Client: My target is an NlpC/P60 domain-containing protein from Neptunomonas. The site combines a hydrophobic helix near its N-terminus with a patch of basic and aromatic residues.

Target: MKYRVIYWVLLISLLAGCSSKGSRPPVAVSAWPAAPFSGFYTQWRGTPYLLGGSSKQGVDCSAFVQHAYRDVLSRSIPRTTLMLSQTGESVAFGAWQVGDLIFFKTGRKQRHVGVYVGDGNFMHASTSVGVTVTPLTNPYWKTRYWMAKRY

Starting 64-residue minibinder: QYYDYDEYYEDDIDYLFDKIEEAQKKYKNPEDLKKAYMEIFIIALERSKDKKEIIERFLFIMGQ

Structure prediction before any mutation:
């Protein structure tokens, strides 16, 4: 009986699921960060990923976020994904604003971080393609979403 | 008084991530994958102290 109610609630949620009031991301032909991150992204896009890296020769996910915050927002934030995930104000799911940090679990002890840049997109140093912009609805990333923080 | 259950909550979310990853490797058919997700989320909902978060994750993963 209890499981039938839970199952029914999940089915009703799917049937009642309708127009999302979330942003409609533009077609992924040219996802680009909103201001104030657009100029910063122009300079950093395509920078290769390097664990422990902190330069245009190679950068890891949290160092890239640090550069974005320092260069765009004139703010110093912690160096590591772990420390970044433990500070700042919690942001409710779907309440993202430009500049929020978006965190992912990419393995049992592996975490990833990017910057929300509007229209359902985040800017990050991807291990596979370097610095890029990716929609949060991307099949790989949407199943790995962990939480968001606002600094 | 102290909190003993914070680790349990984190374990529930790690369980969810592990099972979703396993399903993605196992099922190539989109309908089979959806069915697997439904089963995973039912179990996660039963285990979780934060039912709202599990439901929000489910709607995000299953929707657009």
């Amino acid at each position: 009986m209890k499981y039938r109610v839970i199952y029914w609630v999940l089915l009703i949620s799917l049937l009642a699921g309708c127009s999302s009031k979330g942003s409609r991301p533009p077609v992924a032909v040219s996802a680009w960060p909103a201001a104030p991150f657009s100029g910063f992204y122009t300079q950093w896009r395509g920078t290769p990923y390097l664990l422990g890296g902190s330069s245009k020769q190679g950068v890891d996910c949290s160092a890239f976020v640090q550069h974005a915050y320092r260069d765009v927002l004139s703010r110093s934030i912690p160096r590591t994904t772990l420390m970044l995930s433990q500070t700042g104000e919690s942001v409710a799911f779907g309440a993202w604003q430009v500049g929020d940090l978006i965190f992912f679990k990419t393995g049992r002890k592996q975490r990833h971080v990017g910057v929300y840049v509007g229209d359902g997109n985040f800017m990050h140093a991807s291990t596979s393609v370097g610095v890029t912009v990716t929609p949060l609805t991307n099949p790989y990333w949407k199943t790995r979403y962990w939480m968001a923080k606002r600094y | 008084q102290y909190y003993d259950y914070d680790e349990y909550y984190e374990d529930d979310i790690d369980y969810l991530f592990d099972k979703i990853e396993e399903a993605q490797k196992k099922y190539k058919n989109p309908e089979d994958l959806k069915k697997a997700y439904m089963e995973i989320f039912i179990i996660a909902l039963e285990r979780s102290k934060d039912k709202k978060e599990i439901i929000e994750r489910f709607l995000f993963i299953m929707g657009q």

Consultant: All structures and binding outcomes here are computed, not measured. Edits refer to binder residues, and each mutant is compared with the parent sequence, the best design so far.

Client: Could p.Ile13Leu with p.Ile61Pro boost binding? Ile13 has no steady contact, while Ile61 in helix 3 touches target Thr143 and hydrogen-bonds through its backbone to target Lys142.

Consultant: No, predicted binding falls, and no reliable pose emerges. Proline lacks an amide hydrogen and may distort the helix.

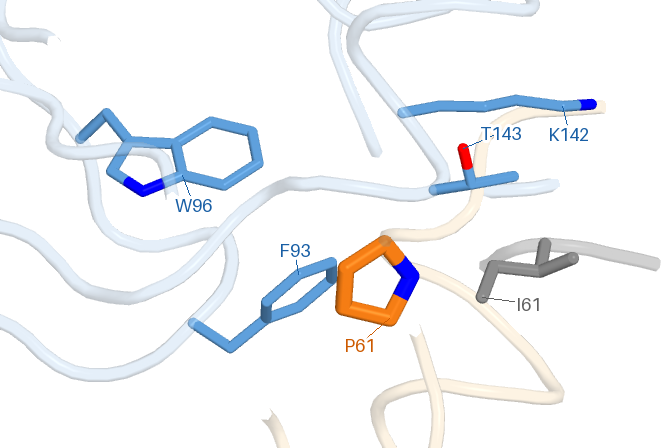
Binder p.Ile61Pro on the parent pose near target Lys142 and Thr143, with the old side chain gray, the new orange and target residues blue. Here and below, any dashes link polar atoms that lie close in one sampled model; the text goes by what most predictions agree on, which may be fewer bonds.

Client: Rate p.Glu21Phe with p.Tyr37Arg: helps, hurts or neutral? The originals graze target Arg144 and Thr143, respectively.

Consultant: It hurts in the prediction, leaving the placement uncertain. Added positive charge may suit this basic patch poorly.

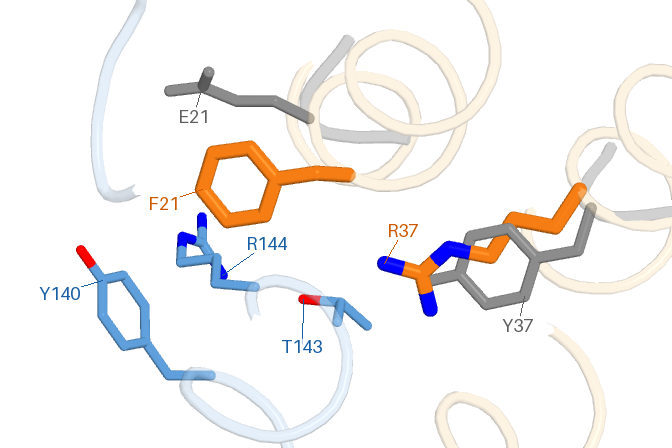
Binder p.Glu21Phe and p.Tyr37Arg on the parent pose, with target Thr143 and Arg144.

Client: Is the p.Asp18Ile, p.Ile20Ser mutant a better binder? In helix 1, Asp18 forms a salt bridge with target Arg108, and Ile20 rests on target Thr143.

Consultant: No, it is predicted to be poorer, without a dependable pose. Losing either the charge pair or the packing could explain that.

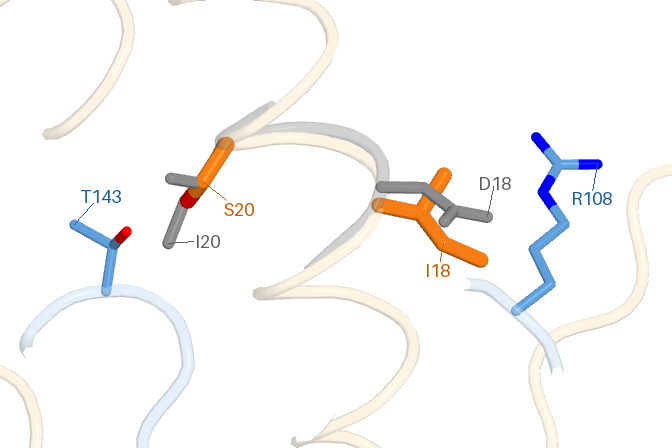
Binder p.Asp18Ile and p.Ile20Ser on the parent pose, with target Arg108 and Thr143.

Client: With only p.Arg57Leu and p.Ile61Tyr, would binding stay the same? Arg57 hydrogen-bonds to the target backbone at Tyr145 and Trp146; Ile61 meets target Lys142 and Thr143.

Consultant: No, it is expected to decrease, and the pose is unresolved. Leucine's side chain cannot hydrogen-bond, and tyrosine may be too bulky.

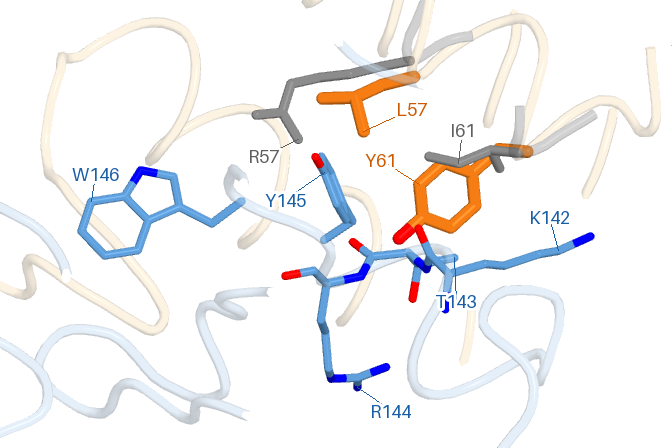
Binder p.Arg57Leu and p.Ile61Tyr on the parent pose, with target Lys142 through Trp146.

Client: Could p.Glu10Asp with p.Arg57Ile strengthen binding? Loop residue Glu10 has no steady partner, while Arg57 holds the target backbone.

Consultant: No, modelled binding weakens, with no trustworthy pose. This again suggests that position 57 needs a hydrogen-bonding side chain.

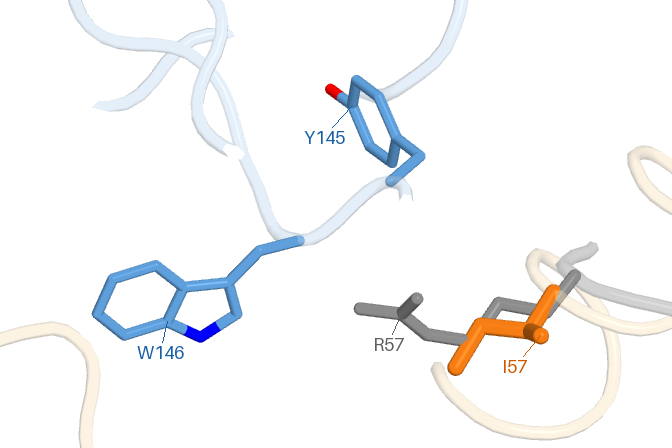
Binder p.Arg57Ile on the parent pose, with target Tyr145 and Trp146.

Client: How do you rate p.Phe17Leu with p.Ile20Lys? Phe17 in helix 1 lies against target Lys105, Arg144, Tyr145 and Trp146, and Ile20 against target Thr143.

Consultant: The pair hurts predicted binding and leaves the docking unclear. The basic patch may repel lysine, but neither edit is isolated.

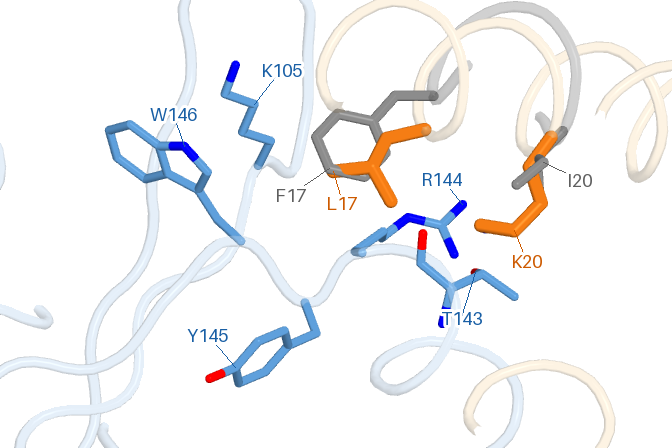
Binder p.Phe17Leu and p.Ile20Lys on the parent pose, with target Lys105, Thr143 and Trp146.

Client: Do p.Phe58Tyr and p.Phe60Trp in helix 3 make a better binder? Phe58 touches target Leu10 and Leu14; Phe60 sits against target Phe93, Leu136, Thr137 and Lys142.

Consultant: Yes, it is predicted to be better, and both carry forward. Tyr58 touches target Leu10 and hydrogen-bonds to its backbone. Trp60 keeps the old packing and hydrogen-bonds with target Lys142, although binder Ile61 loses its bond there. Rings that also donate hydrogen bonds seem to suit these spots.

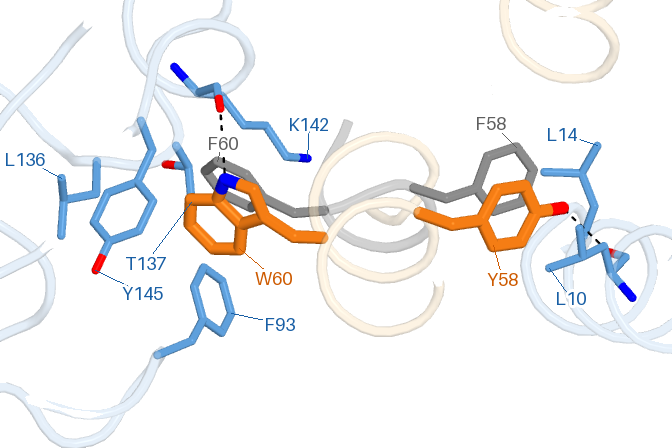
Binder p.Phe58Tyr and p.Phe60Trp with target Leu10, Phe93 and Lys142.

Client: Would binding hold level with p.Ile20Ala and p.Lys34Gly? Ile20 contacts target Thr143, while Lys34 in helix 2 has no steady partner.

Consultant: No, computed binding drops sharply, with no credible pose. Alanine may leave a gap, and glycine may loosen the helix.

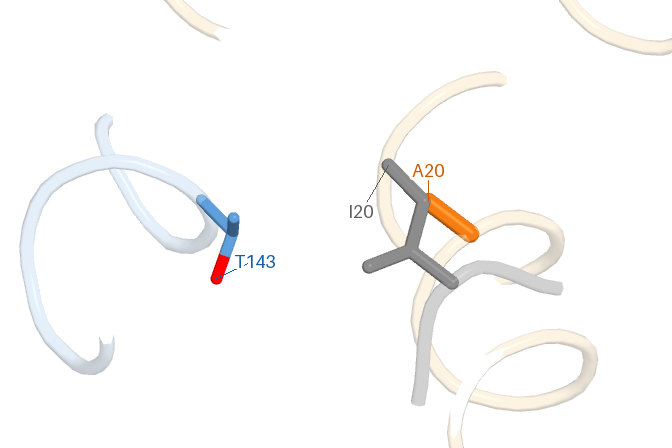
Binder p.Ile20Ala with target Thr143.

Client: Could p.Ile20Val with p.Tyr58Phe boost binding? These alter the contacts with target Thr143 and Leu10.

Consultant: No, predicted binding declines. The binder shifts, and Val20 still reaches target Thr143, but Phe58 has no lasting contact. The missing hydroxyl may be responsible.

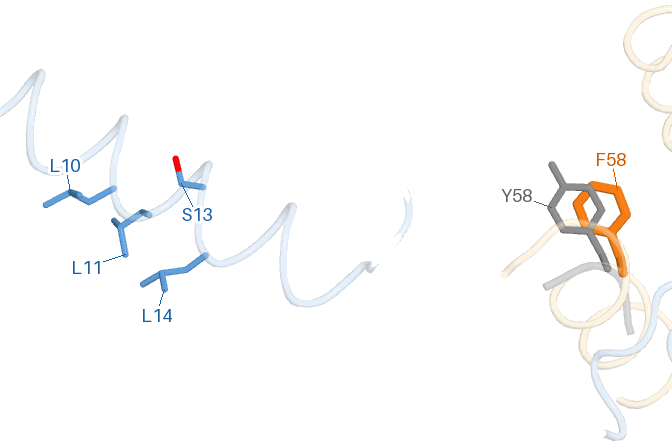
Binder p.Tyr58Phe with target Leu10 and Leu14.

Client: Does p.Glu56Gln with p.Ile61Lys help, hurt or do neither? Glu56 brushes target Phe93, and Ile61 leans on target Thr143.

Consultant: It hurts badly in the model, and no clear pose emerges. Lysine probably fits poorly in a nonpolar contact flanked by positive charges.

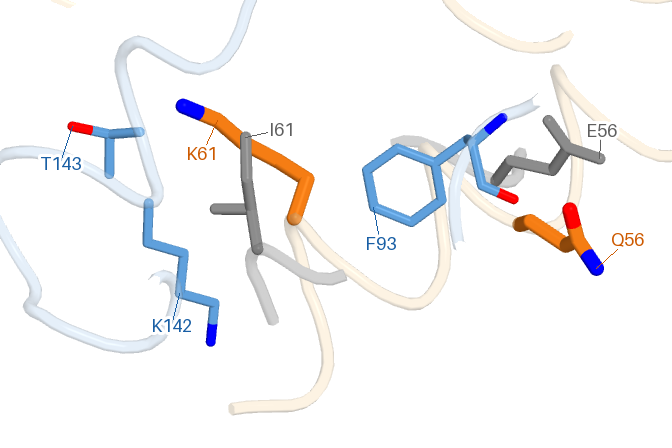
Binder p.Glu56Gln and p.Ile61Lys with target Phe93, Lys142 and Thr143.

Client: Is the p.Lys51Tyr, p.Leu59Asn mutant better? In helix 3, Lys51 has no steady contact and Leu59 only grazes target Ser13.

Consultant: No, it is predicted to be about on par, so the parent sequence stays. Neither new residue engages the target steadily, suggesting peripheral positions.

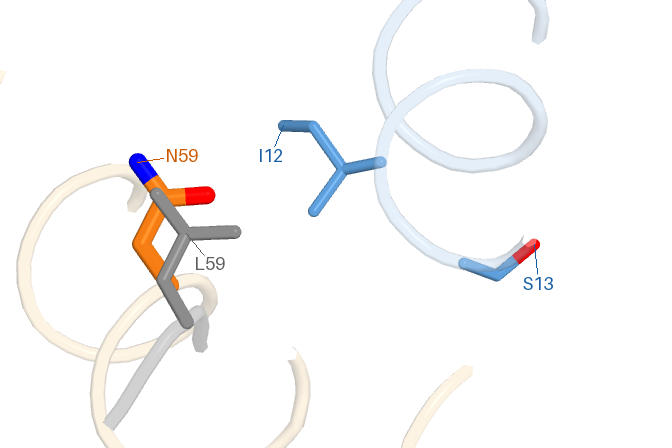
Binder p.Leu59Asn with target Ile12 and Ser13.

Client: Would p.Asp11Ala with p.Phe17Val leave binding unchanged? Loop residue Asp11 skims target Lys105, while Phe17 spans that lysine and target Arg144 through Trp146.

Consultant: No, it is expected to decrease. Val17 reaches only target Lys105, perhaps because it is too short. The pose moves, and binder Asp18 switches its salt bridge from target Arg108 to Lys105.

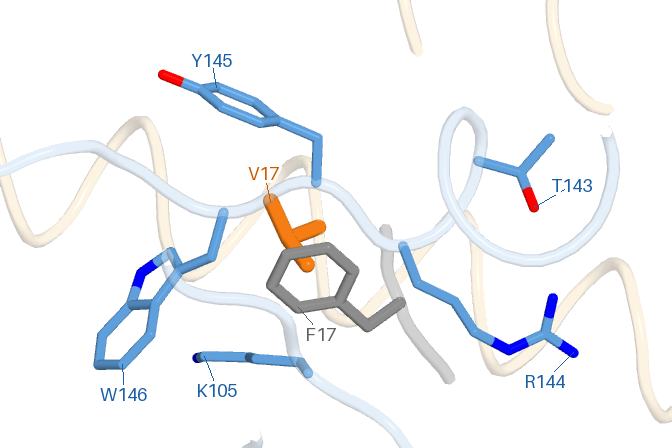
Binder p.Phe17Val with target Lys105, Arg144 and Trp146.

Client: Could p.Glu21Gln with p.Arg57Gln improve binding? Glu21 now has no steady contact, and Arg57 bonds to the target backbone at Tyr145 and Trp146.

Consultant: Yes, predicted binding improves, and both join the parent sequence. In a shifted pose, Gln21 hydrogen-bonds to the backbone of target Lys105 and lies against target Arg144, while Gln57 keeps the bond to target Tyr145. Neutral amides plausibly suit this exposed backbone.

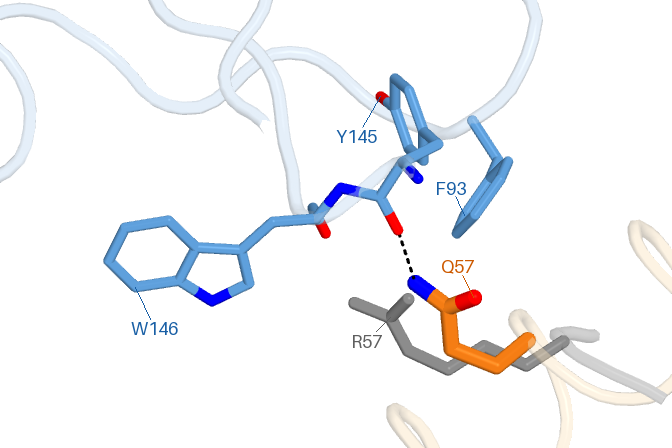
Binder p.Arg57Gln with target Phe93, Tyr145 and Trp146.

Client: Rate p.Phe17Lys with p.Ile20Leu. Together the originals cover target Lys105 and Thr143 through Trp146.

Consultant: It hurts predicted binding greatly, with no reliable placement. Lysine between target Lys105 and Arg144 probably meets repulsion, though leucine's different shape may also matter.

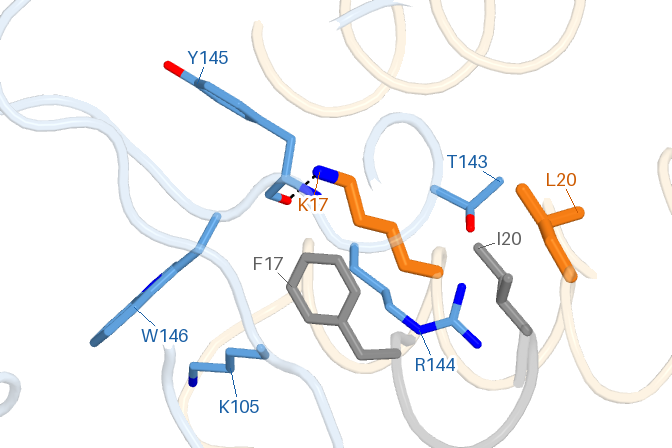
Binder p.Phe17Lys and p.Ile20Leu with target Lys105, Thr143 and Arg144.

Client: Does the p.Tyr3Met, p.Asp14His mutant bind better? Loop residue Tyr3 lacks a steady partner; Asp14 in helix 1 forms a salt bridge with target Lys105.

Consultant: No, it is modelled as far poorer, with an uncertain pose. Losing the salt bridge is the likelier cause.

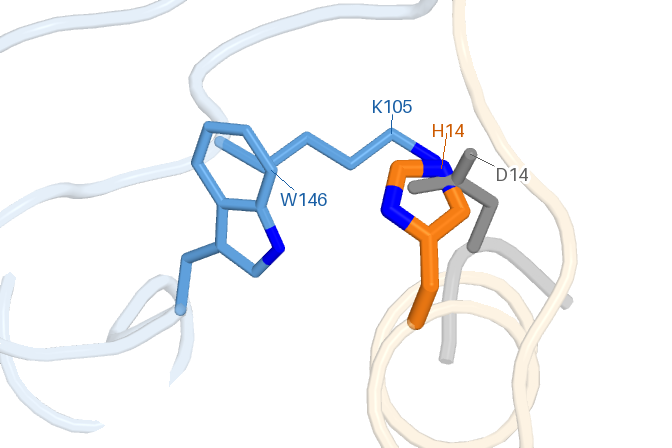
Binder p.Asp14His with target Lys105 and Trp146.

Client: Would binding stay the same with p.Leu45Arg and p.Gln64Met? Leu45 in helix 2 touches target Leu10, and terminal Gln64 brushes target Arg24, Thr137 and Lys142.

Consultant: No, computed binding falls steeply, without a convincing pose. Arginine probably sits badly against the target's hydrophobic helix.

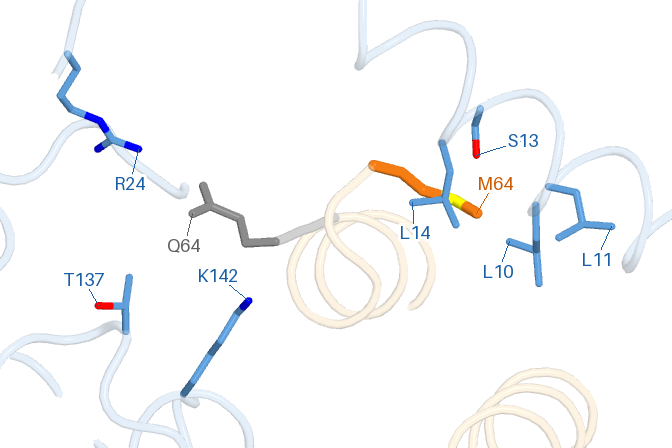
Binder p.Gln64Met on the parent pose, with target Arg24, Thr137 and Lys142.

Client: Could p.Met38Phe with p.Ile42Leu boost binding? In helix 2, Met38 meets target Tyr7, Leu10 and Leu11, and Ile42 meets target Tyr3 and Tyr7.

Consultant: No, predicted binding is reduced. The binder moves and neither replacement holds a contact, so shape seems to matter alongside hydrophobicity.

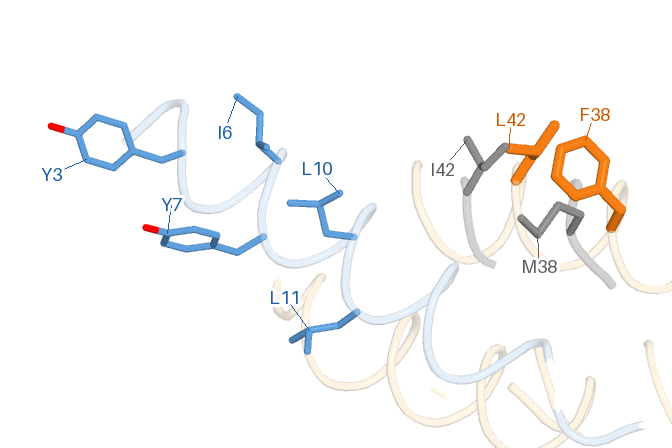
Binder p.Met38Phe and p.Ile42Leu with target Tyr3, Tyr7 and Leu10.

Client: Is p.Tyr9Glu with p.Phe17Met helpful, harmful or neutral? Loop residue Tyr9 grazes target Arg108; Phe17 covers target Lys105 and Arg144 through Trp146.

Consultant: Very harmful, by prediction. In an altered pose, Glu9 has no steady partner, and Met17 retains only target Lys105 and Arg144. Losing this position's contact with target Trp146 may contribute.

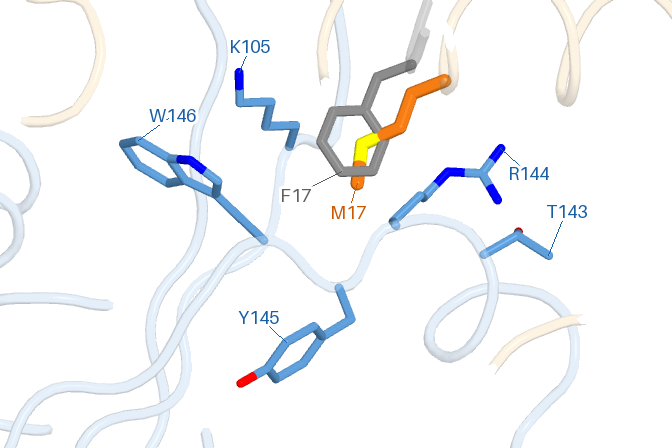
Binder p.Phe17Met with target Lys105, Arg144 and Trp146.

Client: Is the p.Tyr8Asp, p.Phe17Leu mutant a better binder? Loop residue Tyr8 skims target Lys109, and Phe17 has the same partners as before.

Consultant: Yes, it is predicted to be far better, and both edits are kept. Leu17 contacts target Lys105, Arg144 and Trp146, while Asp8 has no steady contact. The pose shifts, and binder Glu10 gains salt bridges to target Lys105 and Arg111 and rests on target Trp146, though binder Trp60 leaves target Trp96. The newly engaged loop may explain the gain, but neither edit can take sole credit.

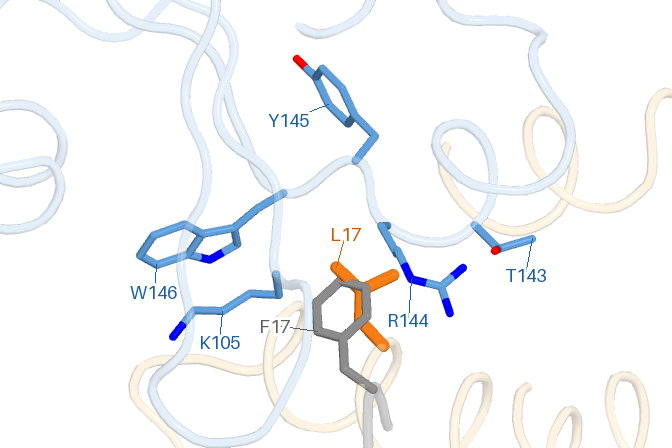
Binder p.Phe17Leu with target Lys105, Arg144 and Trp146.

Client: Which design is best overall?

Consultant: That mutant, which has a confidently modelled interface and far better predicted binding than the start. It carries p.Tyr8Asp, p.Phe17Leu, p.Glu21Gln, p.Arg57Gln, p.Phe58Tyr and p.Phe60Trp.

Final sequence: QYYDYDEDYEDDIDYLLDKIQEAQKKYKNPEDLKKAYMEIFIIALERSKDKKEIIEQYLWIMGQ

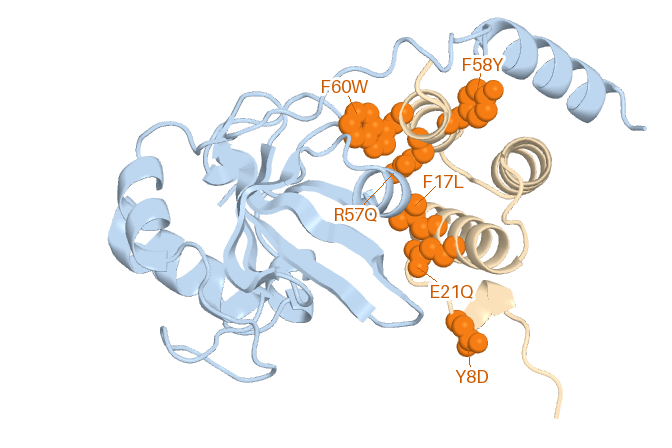
The final complex, with the target pale blue, the binder pale orange and side chains that differ from the start as orange spheres.

Client: What does this target want from a binder?

Consultant: The predictions favor acids at binder positions 10 and 14, facing target Lys105 and Arg111, and a hydrophobic residue at 17 that reaches target Trp146. They favor glutamines at 21 and 57 for bonding to target backbone, isoleucines at 20 and 61 near target Thr143, and tryptophan at 60 against target Phe93 and Lys142. Binder Ile42, Leu45 and Tyr58 cover the target helix, in the final pose at Val5, Trp8 and Ile12.

Because the edits come in pairs, single-position rules remain inferences. Still, the predictions argue against positive charge at binder positions 17, 20, 45 and 61, nonpolar side chains at 57, smaller ones at 20, and proline or glycine within the helices.